Shaping a nanobody against a Pediococcus cold-shock domain

A phenylalanine on a beta strand, with other aromatic rings beside it and lysines nearby, marks the site considered here on a cold-shock DNA-binding domain protein from Pediococcus. All structures and binding effects described below are computed predictions, and none has been measured.

The target sequence is: MGNLETGTVTSFDKTKGYGFIELDNGEKAFVHYSAVQSDDFKTLDENEVVQLMVAEGPKGLVAVKVFRKGEQD

The starting binder, a nanobody, is: QVQLQESGGGSVQPGGSLTLSCAASGYIDDIIAMGWFRQAPGKENEGVAAIFLVNGVTTYADSVKGRFTISRDNAKDTVYLRMNSLKPEDTAIYYCASLDIDLELESERIYWGQGTQVTVSS

Predicted complex (target, then binder):
Amino acid sequence: MGNLETGTVTSFDKTKGYGFIELDNGEKAFVHYSAVQSDDFKTLDENEVVQLMVAEGPKGLVAVKVFRKGEQD
Amino acid sequence: QVQLQESGGGSVQPGGSLTLSCAASGYIDDIIAMGWFRQAPGKENEGVAAIFLVNGVTTYADSVKGRFTISRDNAKDTVYLRMNSLKPEDTAIYYCASLDIDLELESERIYWGQGTQVTVSS
Repeated sequence: MGNLETGTVTSFDKTKGYGFIELDNGEKAFVHYSAVQSDDFKTLDENEVVQLMVAEGPKGLVAVKVFRKGEQD
Repeated sequence: QVQLQESGGGSVQPGGSLTLSCAASGYIDDIIAMGWFRQAPGKENEGVAAIFLVNGVTTYADSVKGRFTISRDNAKDTVYLRMNSLKPEDTAIYYCASLDIDLELESERIYWGQGTQVTVSS
């Protein structure tokens, strides 16, 4: 399994379906709702702490899998 | 700056097919997604389809699912919208769009093509 990082959602536009996450190491990543690993509802909330896998894109990090905490909403 | 050039629009009969192309040039290394929007007369701009370049994920408006397919040339800065089973309701100006982002500012910029007309009528 790849390395999981921890980060905080700094913004997420629910209408457009994308936003940004700041990793604990200070780096920022772009996130699209499709990266959210959920059975139902693919969304994120501002200030939510998540675990994620990232990939290096041309503009920097992009979240490729995002795991929300099960008990947090 | 990113330039987007659309092609492939035209007139077809109901049930027909068209494939739109959008070629990106210029400052293209910063693009994270490309897609298609459309605007019919008297209606708001509507997202049609998008593809995210890092993971290949595609999204579609409900009104076009099963009929339209967005794809990307692996080696090119070109996306395609294959439109099958066209209906009069699909008549619109179709715009290619690209999404560029700035991670430090947490901001986005959208570049738009000039639009290409698709007309579906008997």

Residues are numbered sequentially along each chain, without an antibody numbering scheme. Each variant is made from, and compared with, the best design so far, called the current lead. The first lead is the starting design, which cannot be placed on the target with confidence.

In the E108D variant, predicted recognition of the target is better. The binder now takes a defined position, in which D108 of its CDR3 loop forms a salt bridge with target K16 and both hydrogen bonds to and rests against target Y18. Aspartate keeps the charge of glutamate but is one methylene shorter, which may place the carboxylate better between these partners. This variant becomes the current lead.

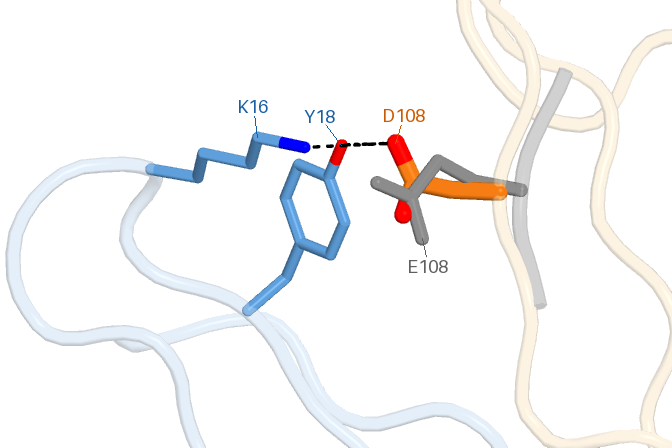
The E108D edit, with the old side chain in gray, the new one in orange, and target K16 and Y18 in blue. The close-ups each come from a single predicted structure, whose polar contacts are dashed; the discussion ignores those that don't recur across predictions.

With V57S, predicted binding holds about steady. In CDR2, valine only grazes target S34, whereas serine hydrogen bonds to it, and binder T59 comes to rest against target Y33. The new bond may do little more than replace bonds to water. The edit is not kept.

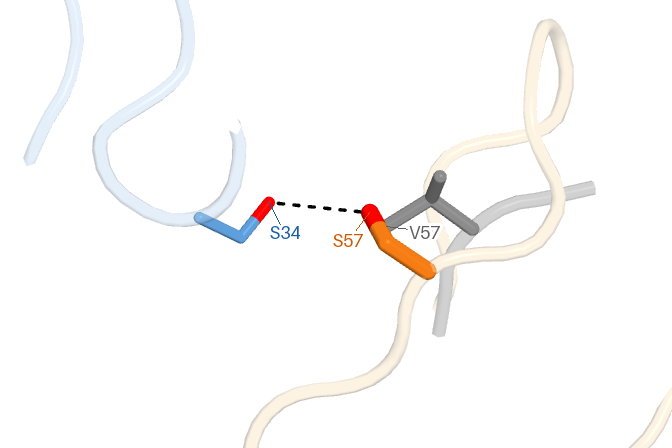
The V57S edit beside target S34.

Binding after L103F+E106Q+D108Y is predicted to be reduced. In the lead, binder L103 lies against target F20, K28, A29, F30 and G60, while binder E106 pairs with target K28, hydrogen bonds to T10 and leans on F20. The variant has no reliable placement. It enlarges a packed side chain and removes two acids from CDR3 at once, so no single edit can be blamed.

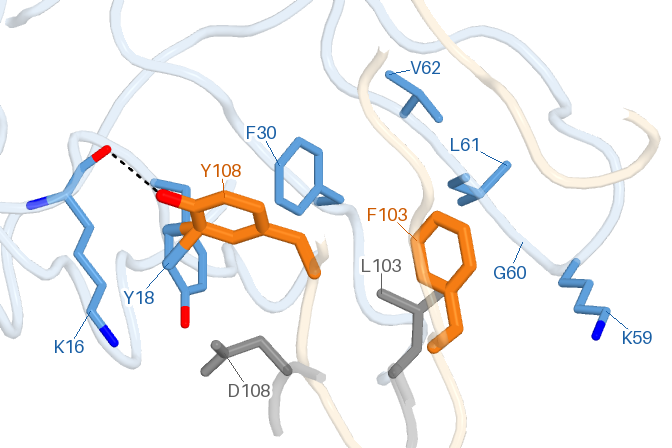
The L103F and D108Y edits with target K16, Y18, F30 and K59 through V62.

Predicted affinity for the D102Q+D108E+I110D variant goes down. In the lead's CDR3, D102 and I110 only brush target F20 and Y18, respectively, while D108 holds target K16 and Y18. Placement becomes uncertain again. The return to glutamate is a plausible cause, since it undoes the earlier gain, but the other edits may contribute.

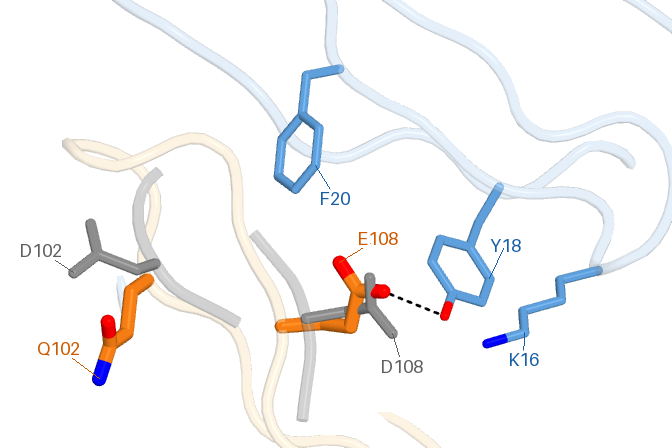
The D108E and D102Q edits near target K16, Y18 and F20.

In the D108N variant, modelled recognition is far poorer, and no dependable complex emerges. Asparagine is close to aspartate in size and can still hydrogen bond, but it cannot form a salt bridge with target K16. This single edit suggests that position 108 needs the negative charge as well as the short reach.

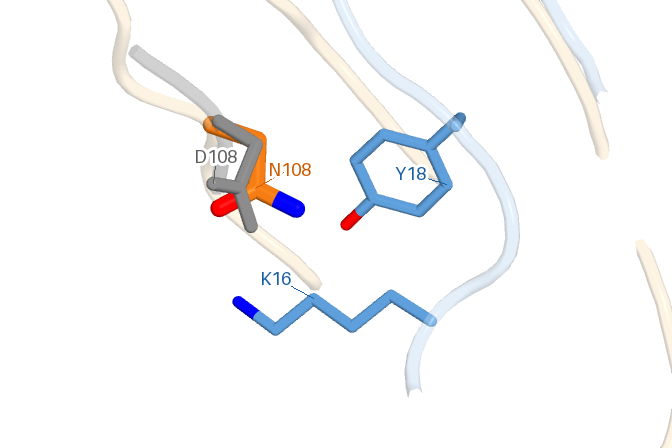
The D108N variant laid onto the lead's pose, with target K16 and Y18.

With I32V+E106Q+D108N, predicted binding weakens. The edits trim I32 in CDR1, which lies against target F30 and V62, and neutralize the acids facing target K28 and K16. The binder again lacks a settled position, so contacts cannot explain why the loss is smaller than with D108N alone. The current lead still carries only E108D.

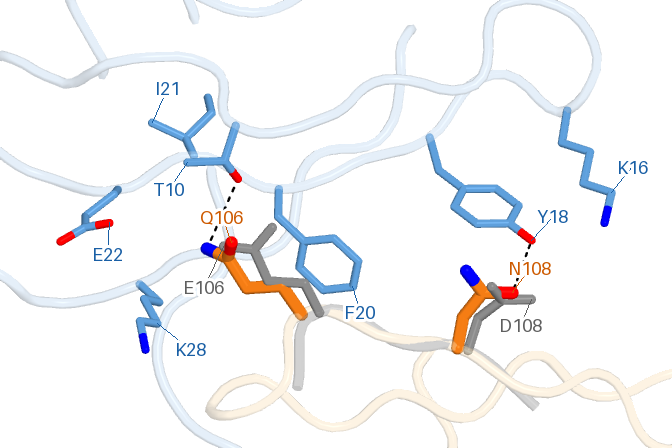
The E106Q and D108N edits among target residues including T10, K16, Y18, F20 and K28.

Binding after I32Y+N55I+L105S is predicted to be greatly improved. Binder Y32 keeps the contacts with target F30 and V62 and adds P58. In CDR2, where asparagine scarcely reaches target V64, I55 nestles against both V64 and H32. Position 105 in CDR3 makes no lasting contact before or after. Elsewhere, binder V57 settles onto target S34 and binder E106 gains a hydrogen bond to target S11, while target K59 loses its salt bridge with binder D30 and its packing with binder I101. Broader nonpolar contact at positions 32 and 55 is a likely explanation, although neither edit is tested alone. All three edits pass into the current lead.

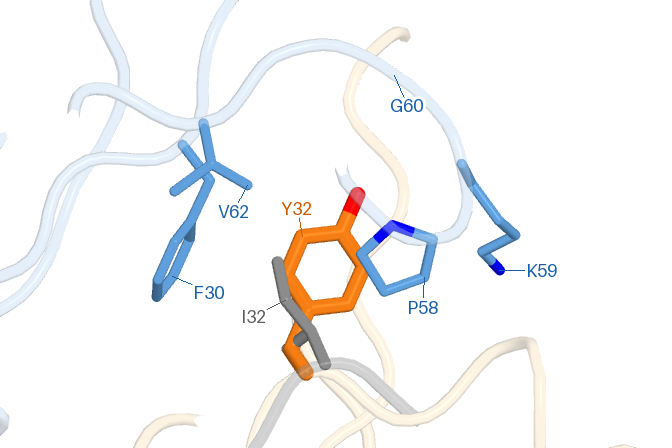
The I32Y edit with target F30, P58, K59, G60 and V62.

Predicted affinity for the D108M variant drops sharply. Methionine is longer and uncharged, and cannot reproduce the polar bonds of aspartate to target K16 and Y18. Even with the improved lead as its background, the variant cannot be positioned reliably.

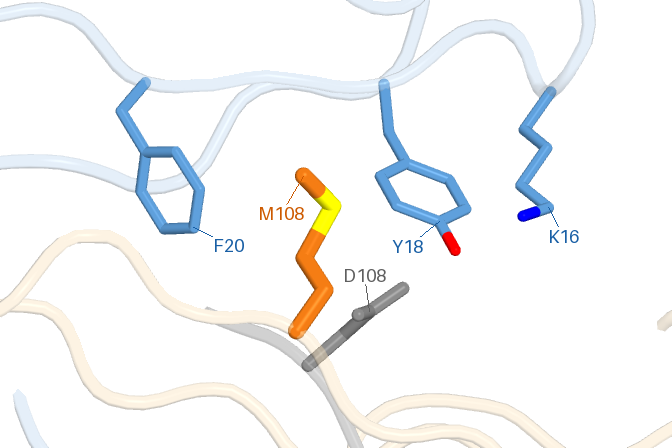
The D108M edit near target K16, Y18 and F20.

In the E106G variant, computed recognition is far poorer, with no convincing placement. The lead's glutamate hydrogen bonds to target T10 and S11, lies against F20 and pairs with K28. Glycine has no side chain for any of these roles and may also loosen CDR3.

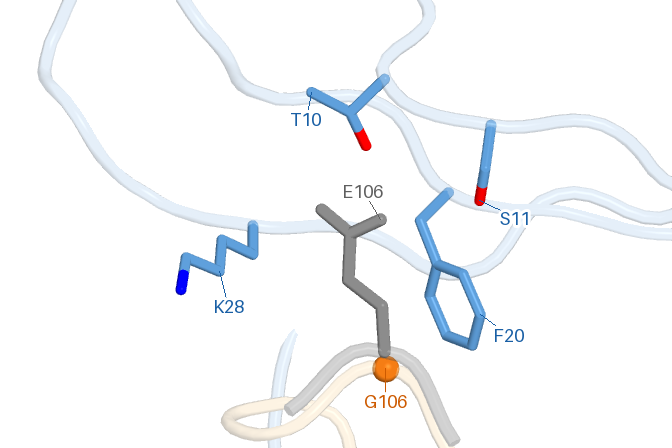
The E106G edit with target T10, S11, F20 and K28.

With D30N+I101N+L103G, predicted binding weakens greatly. In the lead, D30 of CDR1 rests on target K59, and I101 of CDR3 makes a backbone hydrogen bond to the same lysine. Binder I101 and L103 both cover target F20 and F30. The variant finds no secure position, probably because those rings lose their hydrophobic partners, though the three effects cannot be separated.

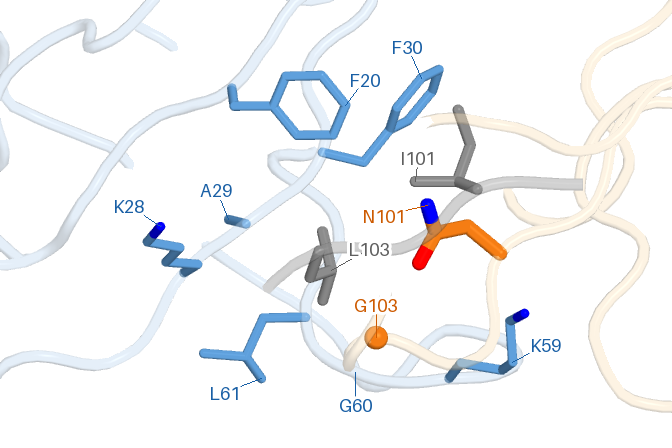
The L103G and I101N edits laid onto the lead's pose, with target residues including F20, F30 and K59.

Binding after D100E is predicted to be essentially unchanged. In CDR3, D100 forms a salt bridge with target K59, whereas the longer glutamate keeps no steady contact. That lysine also loses its bond to the backbone of binder I101, but gains a hydrogen bond from binder Y27 and a salt bridge from binder D30. It appears able to exchange partners at little cost. The lead retains D100.

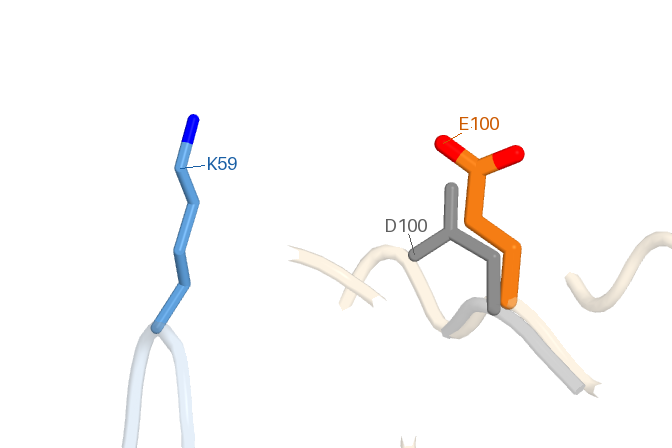
The D100E edit beside target K59.

Predicted affinity for the E106Q variant goes down. Glutamine still hydrogen bonds to target T10 and lies against F20 and K28, but the K28 salt bridge and the S11 hydrogen bond disappear. Target K59 also trades its bonds to binder D100 and I101 for a salt bridge with D30. The loss is milder than with glycine, suggesting that both the charge and the body of the side chain contribute.

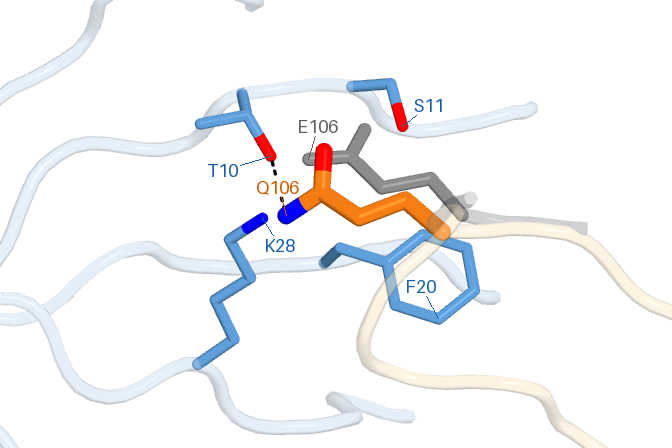
The E106Q edit with target T10, S11, F20 and K28.

In the T59R variant, predicted recognition is poorer. Binder T59 in CDR2 only skims target H32 and Y33, while arginine lies along Y33 and hydrogen bonds to it. However, binder I55 leaves target V64, and binder I101 loses its backbone bond to target K59. The long side chain may gain its local contacts at the expense of the overall fit.

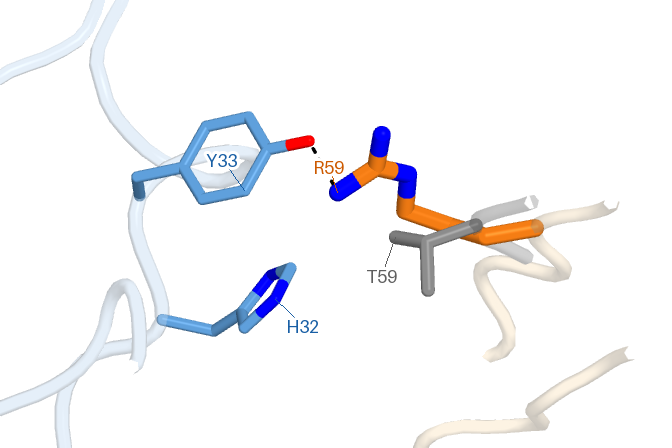
The binder's T59R edit beside target H32 and Y33.

With S107I, modelled binding weakens. This CDR3 serine lightly touches target F20, and isoleucine finds no steady partner. Target K59 again switches from binder D100 and I101 to D30, but a similar switch is tolerated in D100E, so the contacts do not clearly explain the loss.

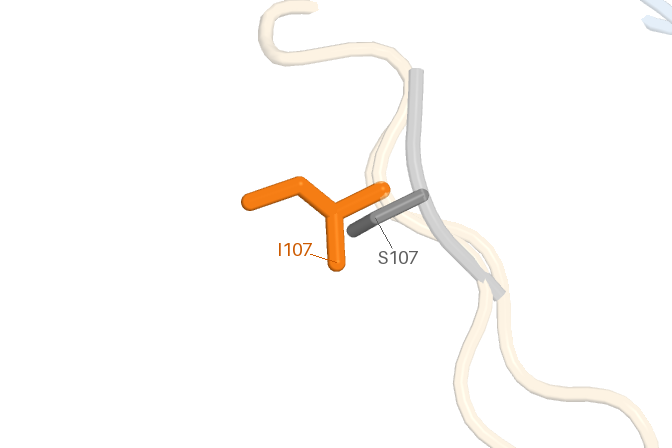
The S107I edit, with no target residue close enough to be drawn.

Binding after Y32E+V54I+I55T is expected to be reduced. In CDR2, I54 extends the valine's contact with target V62 to G57 and P58. Binder E32, however, keeps only target F30, binder T55 merely grazes target V62 through V64, and binder D100 loses its salt bridge. Polar replacements at 32 and 55 seem ill suited to this largely nonpolar surface, and the effect of V54I alone is unknown. The lead stays as it is.

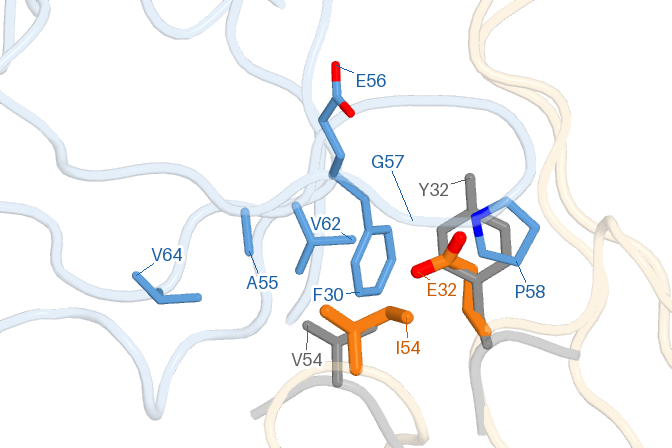
The V54I and Y32E edits with target residues including F30, G57, P58, V62 and V64.

Predicted affinity for the L103Y variant goes up. Tyrosine keeps all of the leucine's neighbors and reaches target K59 and L61 as well. It hydrogen bonds to the backbone of target G60 and L61 and makes a backbone hydrogen bond with K28. Binder Y32 gains contact with target K59 and a bond to the G60 backbone, and binder E106 packs against target K28, although binder L99 leaves target F30. The ring seems to preserve the hydrophobic cover while carrying a hydroxyl to the target's main chain. The edit is kept.

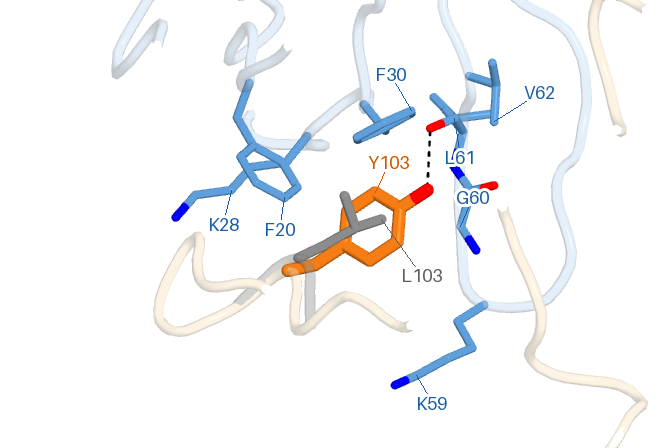
The L103Y edit with target F20, K28, F30 and K59 through V62.

The best design overall is therefore I32Y+N55I+L103Y+L105S+E108D. It is predicted to bind far better than the starting design, with moderate confidence in its modelled interface.

Its sequence is: QVQLQESGGGSVQPGGSLTLSCAASGYIDDIYAMGWFRQAPGKENEGVAAIFLVIGVTTYADSVKGRFTISRDNAKDTVYLRMNSLKPEDTAIYYCASLDIDYESESDRIYWGQGTQVTVSS

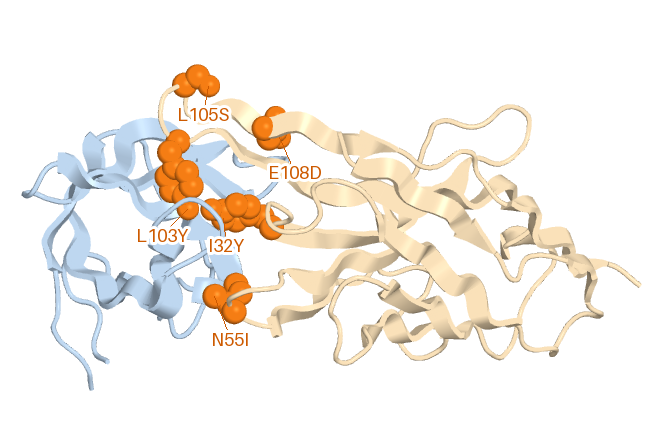
The whole final complex, with the target in pale blue, the binder in pale orange and the side chains that differ from the start as orange spheres.

The predictions favor a binder that covers this target's aromatic face and pairs acids with the lysines beside it. In CDR3, that means a short acid at 108 for target K16 and Y18, glutamate at 106 for target K28, T10 and S11, and tyrosine at 103 to cover target F20 and F30 while bonding to the backbone nearby. Evidence from combined edits also supports a hydrophobic residue at 101, an aromatic at 32 against target F30, P58 and V62, and a nonpolar residue at 55 against target H32 and V64. Binder positions 57 and 100 tolerate the modest changes tried. The predictions disfavor neutralizing 106 or 108, lengthening 108, stripping away the hydrophobic cover, and placing bulky residues such as arginine at 59 or isoleucine at 107 on the edge of the interface.